The target was a PepSY domain-containing protein.

Target sequence: MLAMLLATTGLAALSLWPATSDAGDNDHELARQALRQGQVLPLRTVLDQVEQQYQGQVIKVEFDREDGRFVYEIRLLQNDGKVVKLEIDASNGSLISMKRKK

Starting binder sequence: SEEAAKAFIGRVTDELAEKVKKGEISHSQAIVRMGTALDDFAVGKTFEEGEQIAKLAAEALEKEIPGLKLSKKQGFLLELLAEDGSAEYQNQ

Folding the sequences together gives this model.
Amino acid sequence: MLAMLLATTGLAALSLWPATSDAGDNDHELARQALRQGQVLPLRTVLDQVEQQYQGQVIKVEFDREDGRFVYEIRLLQNDGKVVKLEIDASNGSLISMKRKK
Amino acid sequence: SEEAAKAFIGRVTDELAEKVKKGEISHSQAIVRMGTALDDFAVGKTFEEGEQIAKLAAEALEKEIPGLKLSKKQGFLLELLAEDGSAEYQNQ
């Protein structure tokens, strides 16, 4: 039985982080694992697709986890100076939401 | 090598700094562009090399571009894009 190997890896990861219970830090580690396991689309592919499809320049990107799924939040600067916020499902590239700022 | 990574990052940082100075791009746009450059550079690197390269890039951006400070999410963005480039080789 190889069960003892799992106990040692978990303790080391927790010793280096601040004593906060904020889910945001855990989301970063989950995102890293998802990328390494091929569970999310390459972010570069999503960025290129969004710039072409929406005819804008990506000015900000964030990675979040919502309702148990990974989301790329992307902000585009359009030609009229307005900013559009896109939420893209990281696993399949589907548009979750689109919201115009200003 | 570490020296090659520093040379690459220095070149990209200099180009981005010039564009920020001219008002052609914002600080957040410079960070995104550095991230996509790291994605390209990290092809064939290990995940550990990608993480190190992202840290070097974050330091260079803050040092060379006046007023630029990466948030924790922006620092993670650089790491994610560098590791994104590495993942292609690790999954093969």

All structures and binding effects here were computed, so experiments might show something different.

## Step 1: Positions 29, 77, 83 and 84

Gln29Leu/Leu77Tyr/Glu83Asp/Asp84Trp was modeled, and it appeared to impair binding. In the starting binder, Gln29 lay against target Ile59, Leu77 against Val61, and Asp84 against Leu35 and Pro42, while Glu83 formed a salt bridge with target Arg32. The variant could not be placed reliably, so its contacts were unknown. The starting design remained the template, the best design so far and the basis for the next variant.

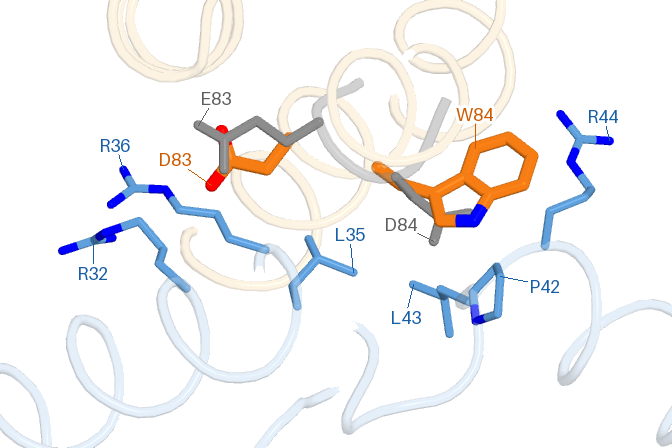
Binder Asp84Trp and Glu83Asp near target Arg32, Leu35 and Pro42, with old side chains gray, new ones orange and target residues blue. Only one of the repeated predictions is pictured each time, with dashes for its possible hydrogen bonds; a bond that most other predictions lack is treated as absent in the text.

## Step 2: Positions 39 and 76

Binding was evaluated for Asp39Leu/Phe76Asn, which was predicted to hurt it greatly. Binder Asp39 had touched target Arg44, and Phe76 had rested on target His28, Ala31 and Phe63. No dependable arrangement emerged. Polar asparagine might suit that largely nonpolar patch poorly, but the two effects could not be separated.

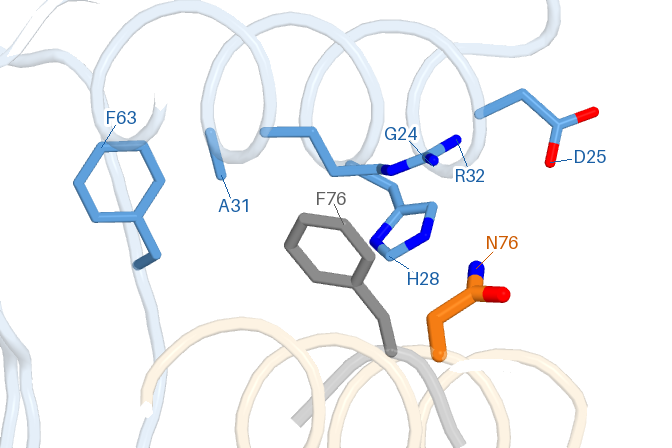
Binder Phe76Asn beside target His28, Ala31 and Phe63.

## Step 3: Position 36

With Thr36Ser, the binder's predicted hold became looser. Thr36 had packed against target Arg44 and shared a backbone hydrogen bond with it. Serine lacks threonine's methyl group, so lost packing was a plausible cause, although the variant's placement was uncertain.

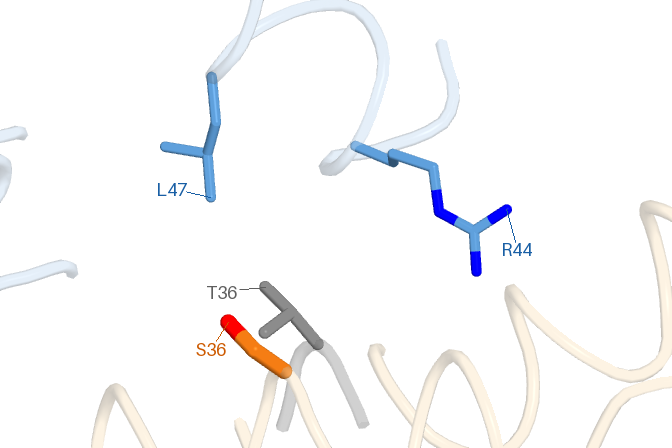
Binder Thr36Ser near target Arg44 and Leu47.

## Step 4: Positions 40 and 76

After Asp40Glu/Phe76Ile, modeled binding moved downward relative to the template. Glutamate kept the charge that binder Asp40 had paired with target Arg44, but on a longer side chain. Isoleucine removed the ring that had met target His28, Ala31 and Phe63. Without a trustworthy complex, neither could be singled out.

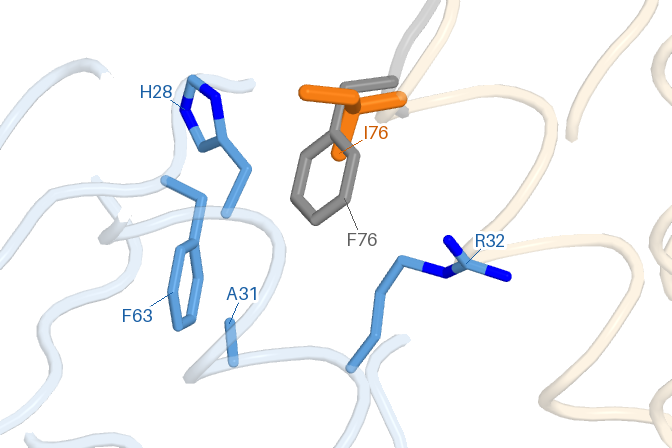
Binder Phe76Ile beside target His28, Ala31 and Phe63.

## Step 5: Positions 28, 47, 80 and 84

When Ser28Val/Phe47Glu/Leu80Trp/Asp84Trp was modeled, it appeared to impair binding severely. Binder Ser28 had hydrogen-bonded to the backbone of target Ile59, while Phe47, Leu80 and Asp84 had touched target Arg36, Phe63 and Pro42, respectively. Valine has no hydroxyl, and the tryptophans may have crowded the interface, but the structure was too uncertain to tell.

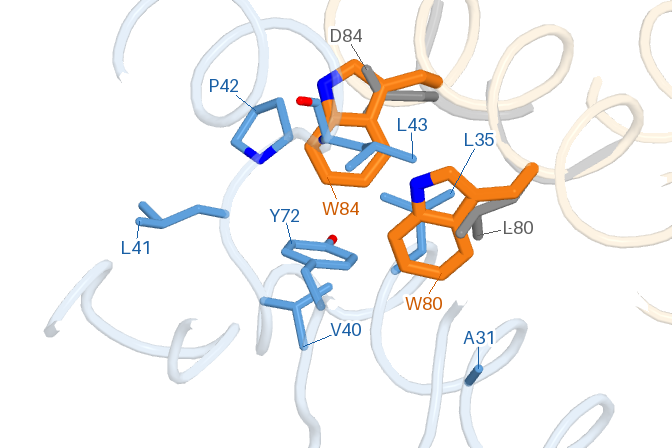
Binder Asp84Trp and Leu80Trp, overlaid on the template's pose, near target Leu35, Pro42 and Leu43.

## Step 6: Position 28

Evaluated alone, Ser28Phe hurt predicted binding. Phenylalanine could not reproduce the serine side chain's hydrogen bond to the backbone of target Ile59. That loss or the added bulk may have been responsible, though the new geometry was unresolved.

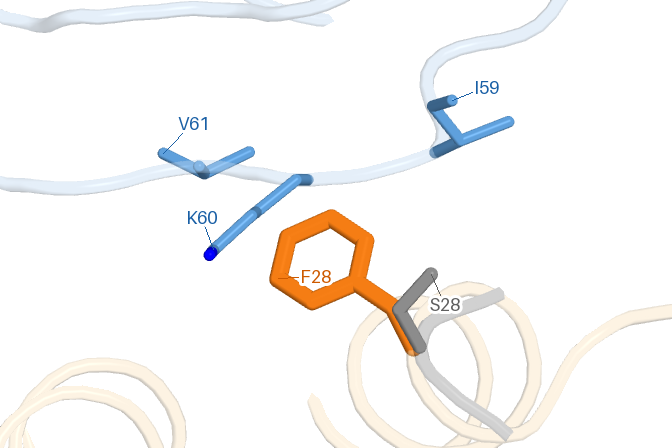
Binder Ser28Phe, overlaid on the template's pose, near target Ile59, Lys60 and Val61.

## Step 7: Position 39

With Asp39Ser, the predicted hold became much tighter. Both side chains lay against target Arg44, so that contact did not explain the gain. Elsewhere, binder Asp84 shifted its packing from target Leu35 to Leu43, and binder Ala87 reached Leu35. The small, neutral serine may have let the binder settle differently. This variant became the template.

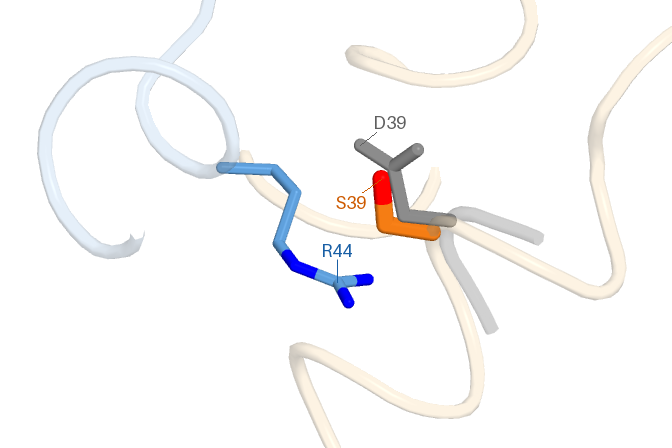
Binder Asp39Ser beside target Arg44.

## Step 8: Position 84

After Asp84Ser, computed binding fell below the template's. Aspartate had touched target Pro42 and Leu43 and hydrogen-bonded to the backbone of Leu43 and Arg44. Serine kept only the Pro42 contact and the Arg44 bond, suggesting that in this setting it was too short to engage Leu43.

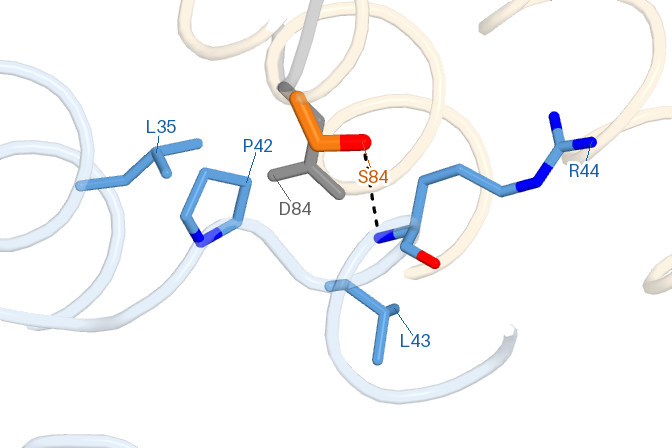
Binder Asp84Ser near target Pro42, Leu43 and Arg44.

## Step 9: Positions 47, 72, 73 and 81

Phe47Ala/Lys72Gly/Lys73Thr/Leu81Tyr was modeled and appeared to weaken binding greatly. Binder Lys73 had formed salt bridges with target Glu62 and Asp64, Phe47 had met target Arg36, and Leu81 had met target Leu43 and Arg44. Lys72 had only grazed the surface. Lost charge pairing and altered packing were both plausible costs, but no reliable complex was obtained.

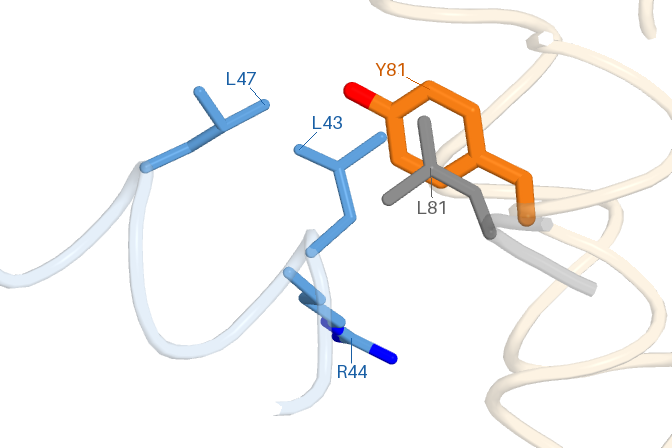
Binder Leu81Tyr near target Leu43, Arg44 and Leu47.

## Step 10: Positions 73 and 91

Binding was computed for Lys73Tyr/Asn91Asp, which hurt it badly. Binder Tyr73 lay against target His28, and the salt bridges to target Glu62 and Asp64 were gone. Binder residue 91 went from marginal contact to nothing consistent. Losing the positive charge seemed the likelier cause, although it was not tested alone.

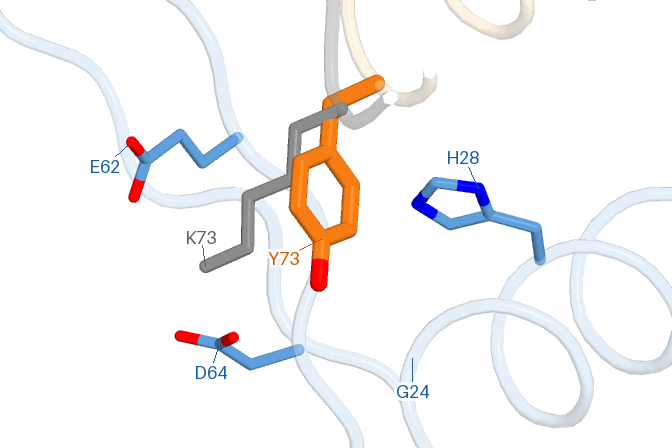
Binder Lys73Tyr with target His28, Glu62 and Asp64.

## Step 11: Positions 76 and 83

With Phe76Met/Glu83Leu, the modeled hold became far looser. Methionine still met target His28 and Phe63 but lost Ala31. Leucine still touched target Arg32 but could not replace glutamate's salt bridges to Arg32 and Arg36. Either loss may have outweighed a new salt bridge between binder Glu51 and target Arg32.

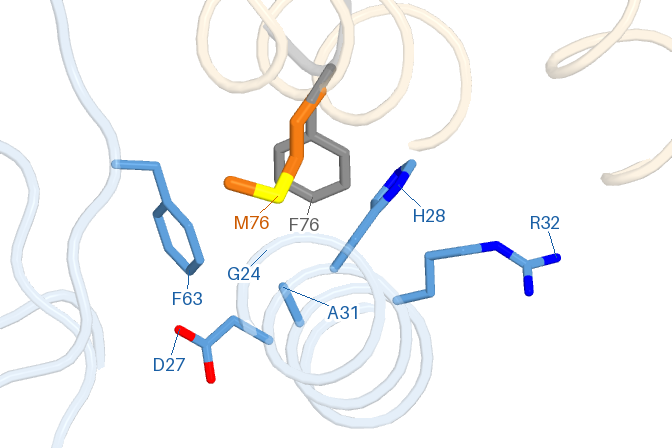
Binder Phe76Met beside target His28, Ala31 and Phe63.

## Step 12: Positions 80 and 87

After Leu80Lys/Ala87Gly, predicted binding dropped sharply. Binder Leu80 had nestled against target Leu35 and Leu43, and Ala87 against Leu35. The variant's position was unclear, but burying a charge among leucines is generally costly, and glycine both removes a methyl group and tends to destabilize helices.

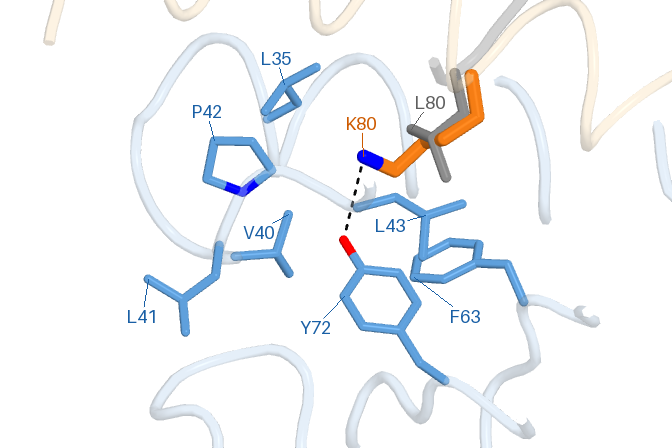
Binder Leu80Lys among target Leu35, Leu43 and Phe63.

## Step 13: Positions 29 and 84

In the model, Gln29Asn/Asp84Arg appeared to impair binding heavily. Binder Asn29 preserved the contact with target Ile59. Arg84, however, found no stable partner, and the bonds to the backbone of target Leu43 and Arg44 disappeared. A long, positive side chain probably suited this spot poorly. Binder Lys73 also lost its salt bridge to target Glu62.

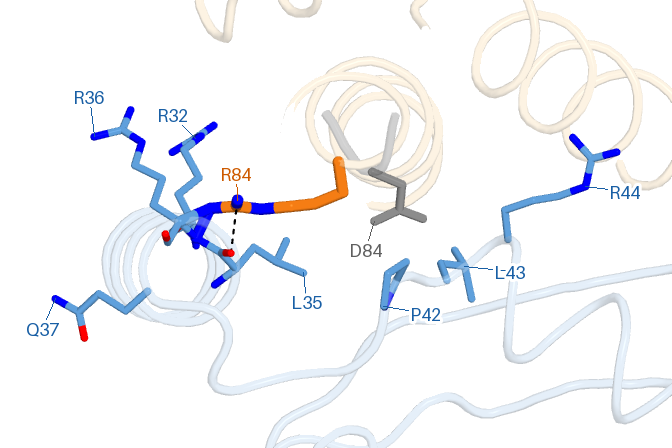
Binder Asp84Arg near target Pro42, Leu43 and Arg44.

## Step 14: Positions 81 and 84

Binding was evaluated for Leu81Val/Asp84Ser, which was predicted to help. Binder Val81 kept target Leu43 but lost Arg44, and Ser84 only brushed target Leu35. Gains came elsewhere: binder Glu51 paired with target Arg32, Ser71 hydrogen-bonded to target Glu62, and the backbone of Lys73 bonded to that of target Phe63.

Asp84Ser alone had been unfavorable on the same template, so valine made the difference alongside serine, perhaps by letting the binder reseat. The variant became the template.

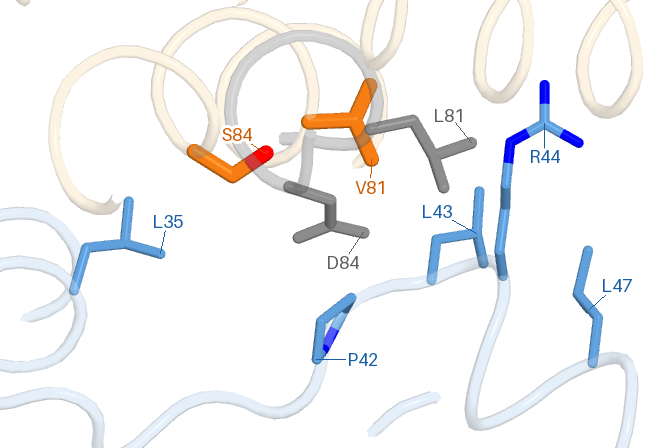
Binder Asp84Ser and Leu81Val near target Leu35, Leu43 and Arg44.

## Step 15: Position 36

With Thr36Tyr, the computed hold became much looser. Threonine had only skimmed target Leu43 and Leu47 in this template, whereas tyrosine packed against Arg44 and Leu47. Other contacts appeared too, but binder Phe76 lost target Asp64 and Phe70, and Leu80 lost target Val40. The large ring may have displaced the binder from a better fit.

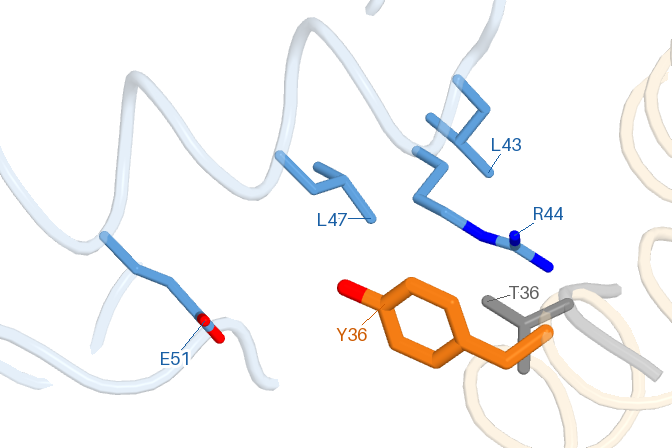
Binder Thr36Tyr beside target Leu43, Arg44 and Leu47.

## Step 16: Positions 75, 76, 77 and 81

After Gly75Ser/Phe76Ile/Leu77Ala/Val81Leu, modeled binding moved upward. Binder Ser75 hydrogen-bonded to target His28, where glycine had made no lasting contact. Ile76 covered less of the target than phenylalanine but retained Asp27, His28 and Phe63. Ala77 kept target Val61 and added Glu62 while giving up Leu43, Phe63 and Tyr72. The restored Leu81 reached target Arg44 and Leu47 as well as Leu43, and binder Ser28 and Gln29 bonded to the backbone of target Ile59.

No single substitution could be credited, and all four were carried into the template.

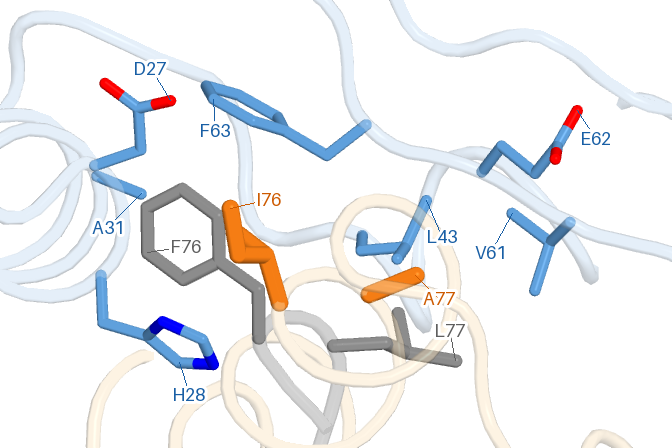
Binder Phe76Ile and Leu77Ala near target His28, Val61 and Phe63.

## Step 17: Position 36

Thr36Val was modeled, and it appeared to leave binding about the same. Valine, similar to threonine in shape, kept both the packing and the backbone hydrogen bond with target Arg44. Given the poorer serine and tyrosine variants, size and branching seemed to matter more than the hydroxyl. The template kept threonine.

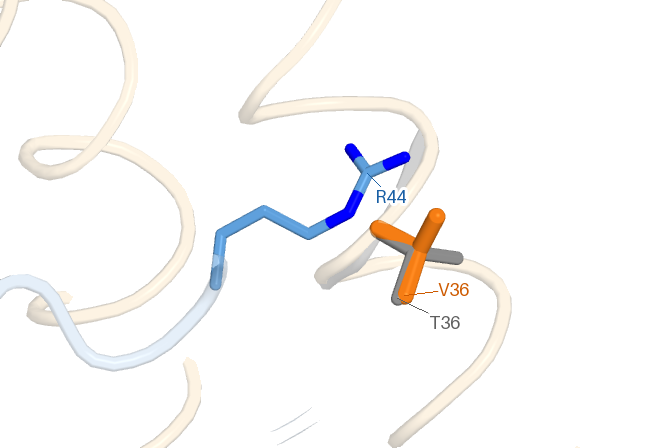
Binder Thr36Val beside target Arg44.

## What the predictions favored

The step 16 design ranked highest, with predicted binding far better than the start and a confidently modeled interface. Its net substitutions were Asp39Ser/Gly75Ser/Phe76Ile/Leu77Ala/Asp84Ser.

Final binder sequence: SEEAAKAFIGRVTDELAEKVKKGEISHSQAIVRMGTALSDFAVGKTFEEGEQIAKLAAEALEKEIPGLKLSKKQSIALELLAESGSAEYQNQ

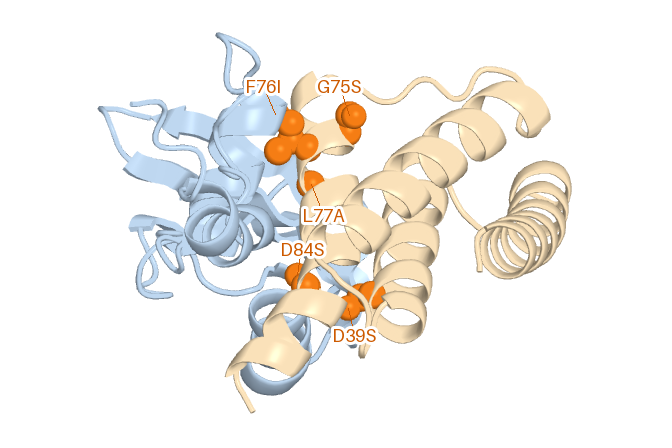
The final complex, with the target pale blue, the binder pale orange and side chains that differ from the start as orange spheres.

The predictions favored a nonpolar center, with binder Ile76, Ala77, Leu80, Leu81 and Ala87 covering target Leu35, Leu43, Val61 and Phe63. Complementary charges surrounded it: binder Lys72 and Lys73 met target Asp27 and Asp64, Asp40 met target Arg44, and glutamates 48, 51, 79 and 83 faced target Arg32 or Arg36. Small polar side chains suited binder positions 28, 39, 75 and 84, and a compact branched one suited 36. Ile76, Ala77 and Ser84 were favored only in particular combinations.

The predictions argued against aromatic bulk at binder positions 28 and 36. Less directly, since other substitutions accompanied them, they also disfavored lysine at 80, large residues at 84, and removing the charge at 73 or 83.